Antibody mutations against an Actinomycetes DUF4332 domain-containing protein

The site on this DUF4332 domain-containing protein from Actinomycetes posed a problem of mixed charge. Its helices and loops set acidic and basic side chains close together, with little hydrophobic surface between them, and burying such groups costs energy unless they find partners. All structures and effects described here came from computational prediction of the interface, not from measurement.

Target, possibly a single domain of the protein: MSNVDAAVSRSCEMAHVENDLARIKGIGPKHAEVLKSIGVDSVKELRHRNAEKLKEMIETRHGKVIGLSVAECEDWISQAKALDS

Starting antibody Fv: VH: DVQLQESGPSLVKPSQTLSLTCSVTGDLEDSYIRSWIRKFPGNRLEYMGYVLKNGRQGYNPSLKSRISITRDTSKNQYYLDLNSVTTEDTATYYCANIQDPYWGQGTLVTVSA VL: DIVLTQSPATLSVTPGNSVSLSCRASQSIGRGLHWYQQKSHESPRLLIKYATELLSGIPSRFSGSGSGTDFTLSINSVETEDFGMYFCQQDHNGHDTFGGGTKLEIK

Predicted structure:
Amino acid sequence: MSNVDAAVSRSCEMAHVENDLARIKGIGPKHAEVLKSIGVDSVKELRHRNAEKLKEMIETRHGKVIGLSVAECEDWISQAKALDS
Amino acid sequence: DVQLQESGPSLVKPSQTLSLTCSVTGDLEDSYIRSWIRKFPGNRLEYMGYVLKNGRQGYNPSLKSRISITRDTSKNQYYLDLNSVTTEDTATYYCANIQDPYWGQGTLVTVSA
Amino acid sequence: DIVLTQSPATLSVTPGNSVSLSCRASQSIGRGLHWYQQKSHESPRLLIKYATELLSGIPSRFSGSGSGTDFTLSINSVETEDFGMYFCQQDHNGHDTFGGGTKLEIK
């Protein structure tokens, strides 16, 4: 395992600690940036969103996001609620 | 450029339904969230609700029993129906897109016997 | 409901001085807070979205800060055209609400 791989792994772990959205399966770094751009900075904030409105807020700011669906937003919100319960 | 214009009656009697139309010019197929907001005498703003591109809506809980927001994409219009109005519903009504600078100029609706 | 409390209700200022307007949310709303200006007989004008993003065409003397529950709109060197009503609005939980407003008036 190279020193470059270790450094990249630490950088990814630090980003995940600062952005708890990574706890949601299906939310990668790009999705987290998109969510932050519309004021969703955390799992706590995500769990209160309506899936249809969330998708439309994202699309209003960023246009169509390939692979983004209402069902995916529903799944993210459902996971966020389960983590906080 | 997107422009919004409210239209409808300026005077409505108590117990009647207030019906307004928002006409949207320059709309893109990617939908903006279509909203209605009102401003009471005394400068208080109230968010009334929204309708999405797919026809789904979200309403202010205080209005949920009396409000309907709908849209007609073919006419590039959306609508407000507020049932059983009272004098407390006297306000300037705005149509607006959420998260964007596009607001109509507003229309004053007076509810009076 | 998320209640937004704006203070002060009225703020008197001499042009050229700087001011800060407060908006406090009853629970955390992250950065889901927006600032509007409304002058008499005009529609509200969006100034700042997501707590800190200044809209294109808004003078740079306007700025926003805060996250969570405490938010501030700052106007550096107030000009005569800045007098009017200022409202905060949240869209965090799909049920948007407005603050009660701050009237900015000439001292």
């Amino acid at each position: 395992m190279s020193n470059v791989d270790a450094a990249v792994s630490r950088s990814c772990e630090m980003a995940h600690v600062e952005n708890d959205l990574a706890r949601i399966k299906g939310i990668g770094p790009k999705h987290a940036e998109v969510l932050k751009s519309i004021g969703v900075d955390s799992v706590k904030e995500l769990r209160h969103r309506n899936a249809e409105k969330l998708k439309e807020m994202i699309e209003t700011r960023h246009g169509k996001v390939i692979g983004l669906s209402v069902a995916e937003c529903e799944d993210w919100i459902s996971q966020a609620k389960a983590l906080d319960s | 450029d997107v422009q919004l214009q409210e239209s409808g009656p300026s005077l409505v009697k108590p117990s009647q339904t207030l019906s307004l139309t928002c006409s949207v010019t320059g709309d893109l197929e990617d939908s903006y969230i279509r909203s209605w907001i009102r401003k009471f005498p005394g400068n208080r703003l109230e968010y009334m609700g929204y309708v999405l591109k797919n026809g789904r809506q979200g309403y202010n809980p205080s209005l949920k029993s009396r409000i309907s927001i709908t849209r007609d994409t073919s006419k590039n219009q959306y609508y407000l129906d507020l049932n059983s109005v009272t004098t407390e519903d006297t306000a300037t009504y705005y149509c607006a897109n959420i998260q964007d600078p596009y607001w109509g100029q507003g229309t004053l609706v007076t509810v009076s016997a | 409901d998320i209640v937004l409390t704006q203070s002060p209700a009225t703020l008197s200022v001499t042009p050229g001085n700087s001011v800060s307007l407060s908006c406090r949310a009853s629970q955390s709303i992250g950065r889901g807070l927006h600032w509007y200006q409304q002058k008499s007989h005009e529609s509200p004008r969006l100034l700042i979205k997501y707590a800190t993003e200044l809209l294109s065409g808004i003078p740079s003397r306007f700025s926003g800060s805060g996250s969570g529950t405490d938010f501030t709109l700052s106007i550096n060197s107030v000009e005569t055209e800045d007098f009017g009503m200022y409202f905060c609005q949240q869209d965090h939980n799909g049920h948007d609400t407005f603050g009660g407003g701050t009237k900015l008036e000439i001292k």

Numbering runs sequentially along each chain. Antibody residues are marked VH or VL, and unmarked residues belong to the target.

The first mutant was VL G94D, in CDR-L3. The starting design had no reliable pose, so the glycine's contacts were unknown. Predicted affinity rose, and the mutant became the baseline. The aspartate rested against N50, and may have helped by adding contact surface or restraining a flexible loop.

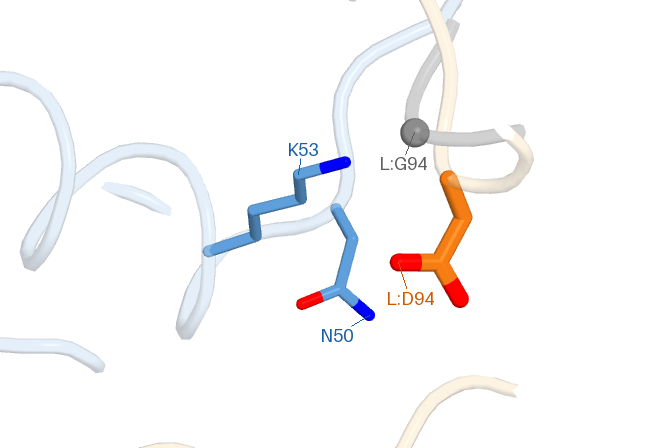
VL G94D near N50 and K53, with the old residue gray, the new one orange and the target's residues blue. In every panel, a dashed line is a polar contact in that particular model; the text counts only contacts that most of the models share.

VH R56S/Q57T was combined with VL R31D/H92F. VH R56 had formed a salt bridge with E52 and a hydrogen bond to N50, while VH Q57 had no consistent partner. VL R31 had engaged the K36 backbone, G39 and D41, and VL H92 had touched E45, H48 and R49. The mutant came out far behind in the prediction. It could not be placed reliably, perhaps because both arginines' salt bridges were gone and an acid was introduced near D41.

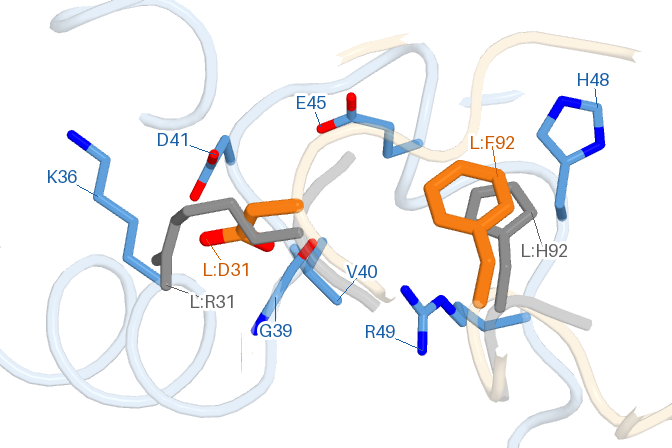
VL R31D/H92F overlaid on the baseline pose, near K36, D41, E45, H48 and R49.

VH R56D with VL Y50F changed the same VH arginine and a tyrosine that lay against I38. The pair was predicted to diminish binding sharply. No dependable pose emerged. Repulsion between the new aspartate and E52 was a plausible cause, though the lost tyrosine hydroxyl may also have mattered.

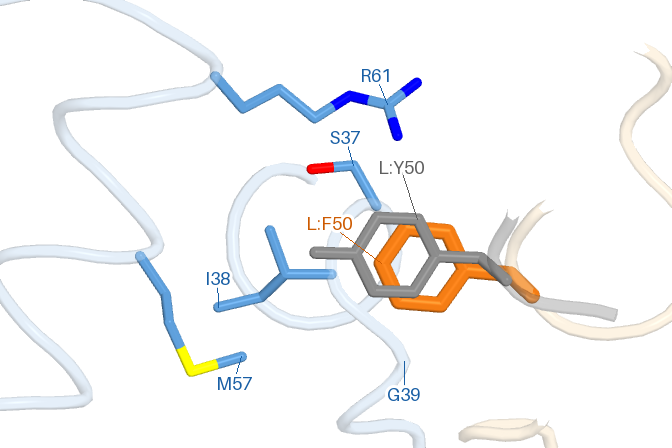
VL Y50F overlaid on the baseline pose, near I38, M57 and R61.

VL D96S removed a CDR-L3 carboxylate that had paired with K53. Predicted affinity fell. The pose became uncertain, suggesting that a short, neutral hydroxyl could not replace the salt bridge.

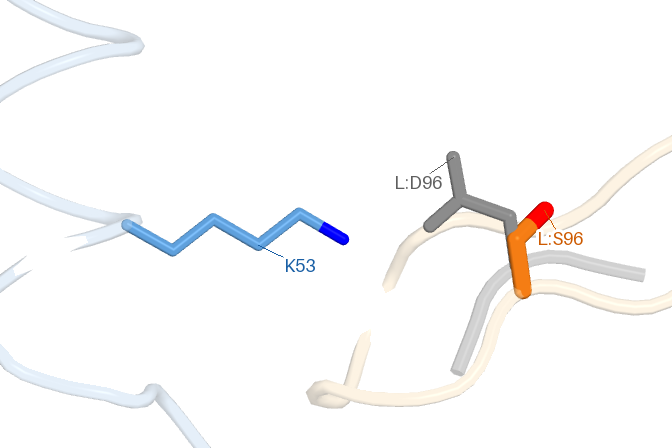
VL D96S beside target K53.

VH E29V replaced a CDR-H1 glutamate that had no lasting contact with the target. It was predicted to be beneficial and was carried forward. The valine had no steady partner either, but the backbones of VH K53 and VH N54 gained hydrogen bonds to E56, while VH S31 lost one to T60. The effect was presumably indirect.

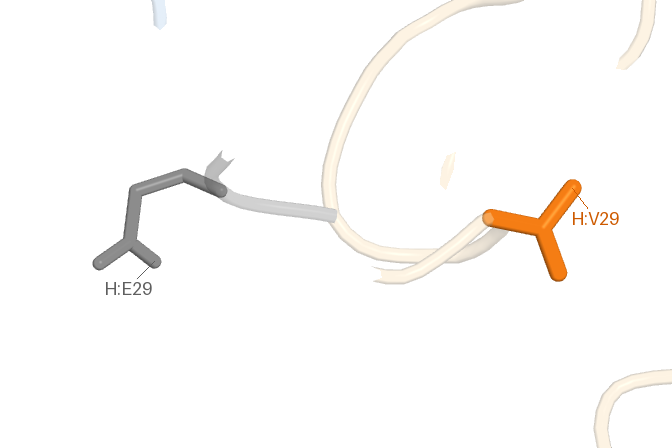
VH E29V, with the earlier antibody overlaid on the new pose and no target residue close enough to show.

VH Y32R with VL G30H altered a tyrosine resting on T60 and a glycine whose backbone bonded to E45. The combination was predicted to be strongly deleterious. The model found no convincing pose, and either the loss of aromatic packing or crowding in CDR-L1 could have been responsible.

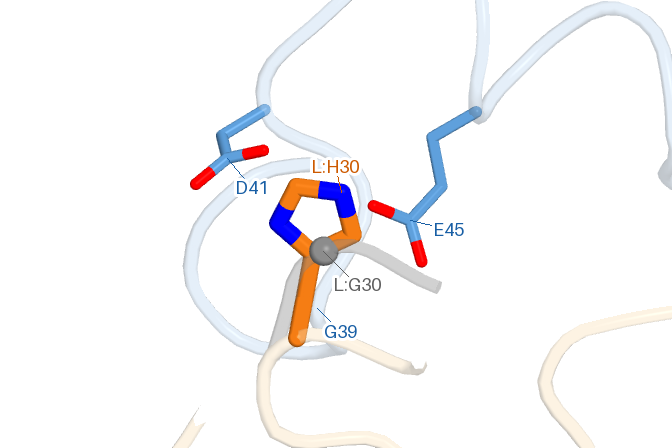
VL G30H near G39, D41 and E45.

VH I33Y/K53R changed two residues that both touched E56. The result was predicted to be neutral, and the baseline stayed. The tyrosine reached E56 and T60, and the arginine formed salt bridges with E56 and E59. Contacts elsewhere came and went, with VH N54 losing its bond to E56. Such losses, or the cost of desolvating charges, may have offset the gains.

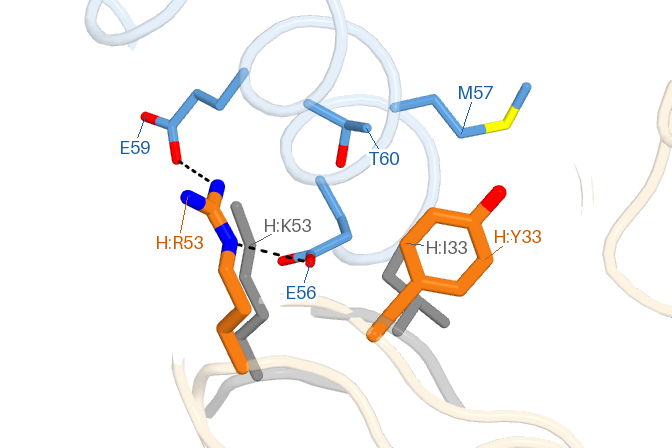
VH I33Y/K53R near E56, M57, E59 and T60.

Next came VH I33L/D100R with VL H92D/N93D. VH I33 had leaned on E56 and VH D100 had no regular partner, while VL H92 had met E45, H48 and R49, and VL N93 had met H48. This mutant came out ahead in the prediction and became the baseline. VH L33 now lay against K53, and VH R100 remained unengaged. VL D92 only grazed H48, but VL D93 settled against R49 and N50 and bonded to the N50 backbone. VH K53, VL S28 and VL R31 gained polar contacts, while VL D94 lost contacts with N50 and K53. The loops may have seated better overall, but no single mutation could be credited.

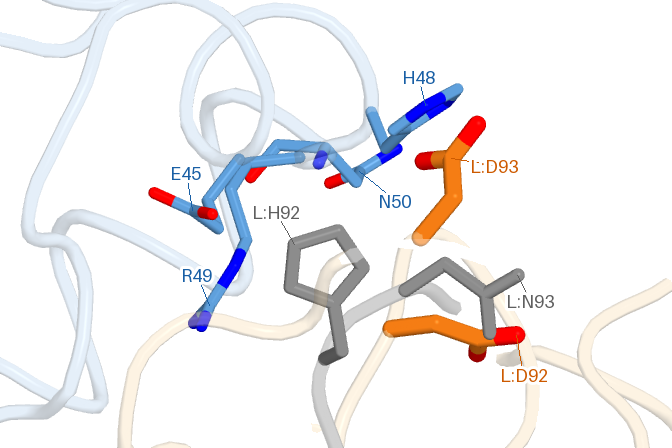
VL H92D/N93D near E45, H48, R49 and N50.

VH L52G/N54S shortened two CDR-H2 residues. The leucine had lain across E52, K53 and E56, and the asparagine had brushed E52 and E56. The pair was predicted to boost binding and was kept. The glycine made little contact, but the serine hydrogen-bonded to E52, VH L33 reached E52, and VH Y50 bonded to N50. VH R56 gave up its salt bridge with E52, and VH K53 its hold on E56. Less bulk probably let neighboring residues approach the helix.

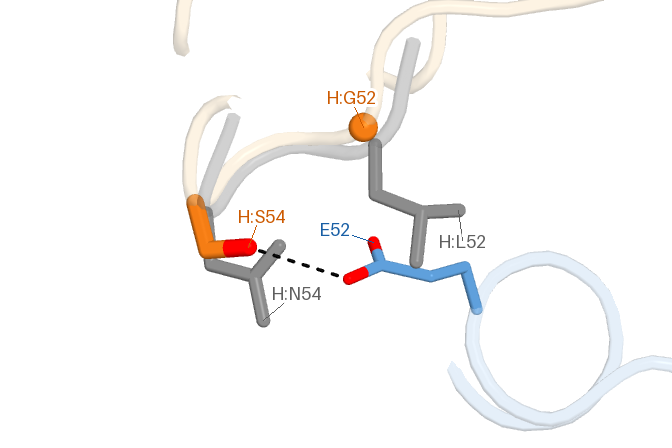
VH L52G/N54S beside E52, with the earlier antibody overlaid on the new pose.

VH R56Y/Q99K/R100L was tested with VL R31Y. In this baseline VH R56 paired with E74, VH Q99 touched E56 and M57, VH R100 had no stable contact, and VL R31 still held K36, G39 and D41. Predicted affinity fell. The pose shifted, with VH Y56 meeting E52, K53 and E56, and neither VH K99 nor VH L100 finding a steady partner. VL Y31 lay against K36 and S37. The new aromatic contacts apparently did not repay the lost salt bridges and packing.

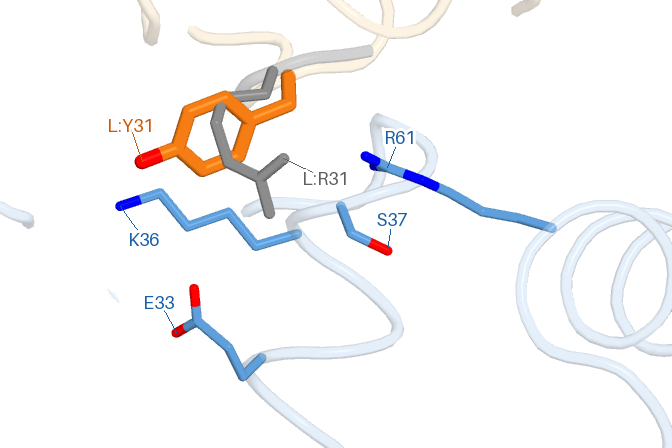
VL R31Y near E33, K36, S37 and R61, with the earlier antibody overlaid on the new pose.

VL R31H/D93Y replaced that CDR-L1 arginine again, along with an aspartate whose backbone now bonded to H48 and K53. The prediction put this mutant far behind. The histidine kept contact with K36 and G39 but offered D41 a hydrogen bond in place of a salt bridge, and the tyrosine lay against K53 without the backbone bonds. D41 may need a full positive charge opposite it, although the CDR-L3 change could equally have contributed.

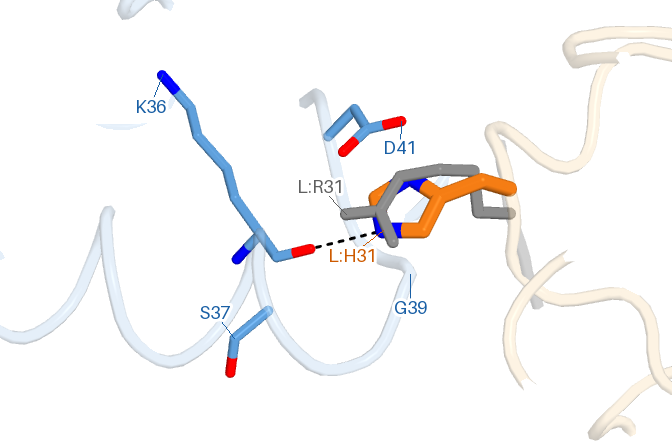
VL R31H near K36, S37, G39 and D41.

VH R56S was joined by VL Q27R/G32P/D91E. Besides the arginine's pairing with E74, this affected a hydrogen bond from VL Q27 to H48, faint contacts of VL G32 with G39 and R49, and packing of VL D91 against R49 and M57. Predicted affinity fell steeply. VH S56 bonded to E52, VL R27 touched H48, VL P32 touched R49 and VL E91 retained only M57, while VL D92 ended up near the like-charged E45. Lost polar contacts, repulsion and a proline-constrained loop were all possible causes.

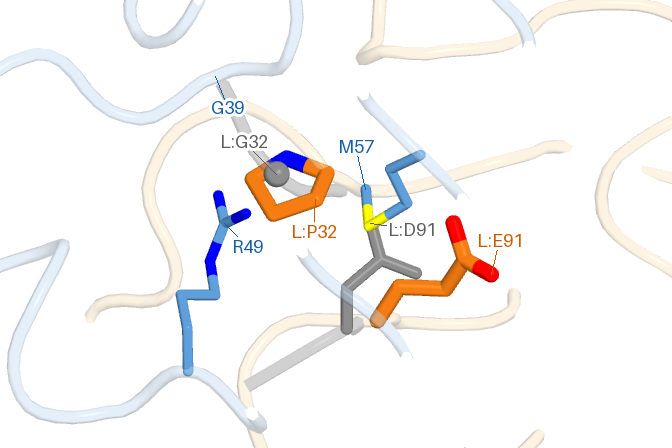
VL G32P/D91E near G39, R49 and M57.

VH Q99M with VL D91F exchanged two polar residues that bordered M57, the glutamine also touching E56 and the aspartate R49. Predicted affinity rose, and both mutations entered the baseline. The methionine stretched along K53, E56 and M57, and the phenylalanine met M57, while VH S54 and VL S28 gained contacts. Nonpolar side chains likely suited the target's methionine better, though their separate shares were unresolved.

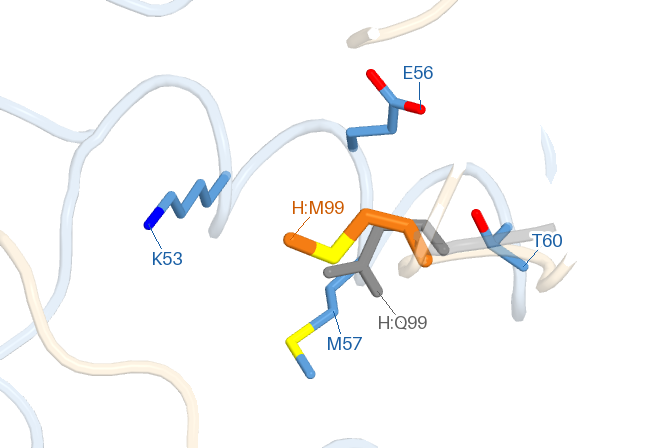
VH Q99M near K53, E56, M57 and T60.

VL G32L added a side chain to a glycine that now shared a backbone hydrogen bond with G39. This single mutation was predicted to be highly deleterious. The leucine touched G39 and R49, but the backbone bond disappeared, as did the contact of VL S28 with K44. Its bulk probably kept CDR-L1 from lying close to the target loop.

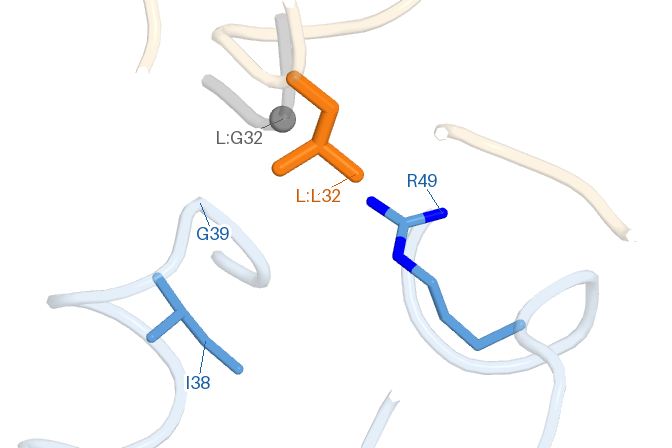
VL G32L near I38, G39 and R49.

VL R31D/D92F reversed the charge that faced K36, G39 and D41, and replaced an aspartate whose backbone bonded to K53. It was predicted to diminish binding greatly. VL D31 paired with R61 instead, and VL F92 nestled against I38, R49 and M57 with a backbone bond to N50, while VH contacts rearranged. The added packing seemingly could not make up for leaving D41 and its neighbors.

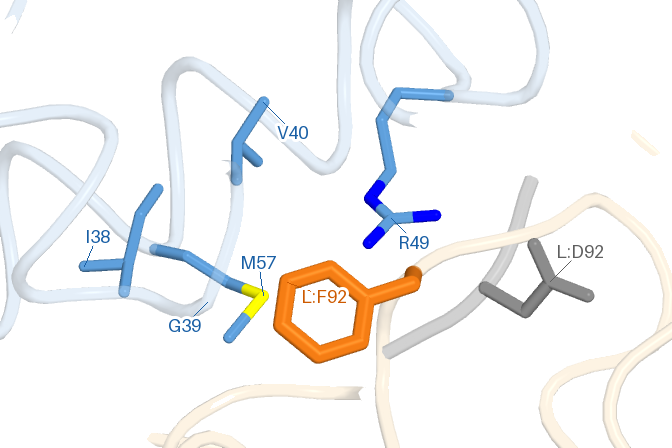
VL D92F near I38, R49 and M57, with the earlier antibody overlaid on the new pose.

The best design carried VH E29V/I33L/L52G/N54S/Q99M/D100R and VL D91F/H92D/N93D/G94D. It came out far ahead of the start in the prediction, with a confidently modelled interface.

Final sequence: VH: DVQLQESGPSLVKPSQTLSLTCSVTGDLVDSYLRSWIRKFPGNRLEYMGYVGKSGRQGYNPSLKSRISITRDTSKNQYYLDLNSVTTEDTATYYCANIMRPYWGQGTLVTVSA VL: DIVLTQSPATLSVTPGNSVSLSCRASQSIGRGLHWYQQKSHESPRLLIKYATELLSGIPSRFSGSGSGTDFTLSINSVETEDFGMYFCQQFDDDHDTFGGGTKLEIK

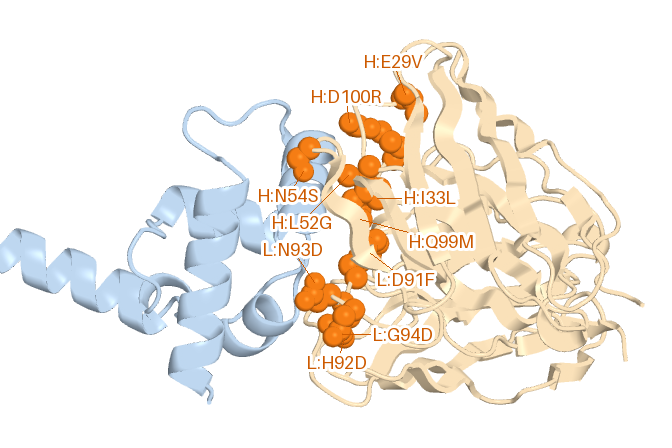
The final complex, with the target pale blue, the antibody pale orange and side chains changed from the start as orange spheres.

The predictions favored a nonpolar center surrounded by matched polar groups. M57 was covered by VH M99, VL F91 and VL Y50, the last also reaching I38 and R61. Around them, VL R31 paired with D41, VH R56 with E74 and VL E53 with R61. CDR-L1 lay close to the target, with VL Q27 and VL S28 bonding to H48 and E45, and the glycines VL G30 and VL G32 making backbone bonds to E45 and G39. The favored combinations also put small residues at VH 52 and 54 near E52, leucine at VH 33 against K53, and aspartates at VL 92, 93, 94 and 96 in the loop facing H48 to K53.

The predictions argued against bulk at VL G32 and against removing the acid at VL D96, each tested alone. Every mutant that replaced VL R31 or VH R56 also fell behind, though always with other mutations present, so keeping both arginines was the safer course. Extra packing or a new salt bridge was no guarantee of higher predicted affinity when it displaced existing contacts.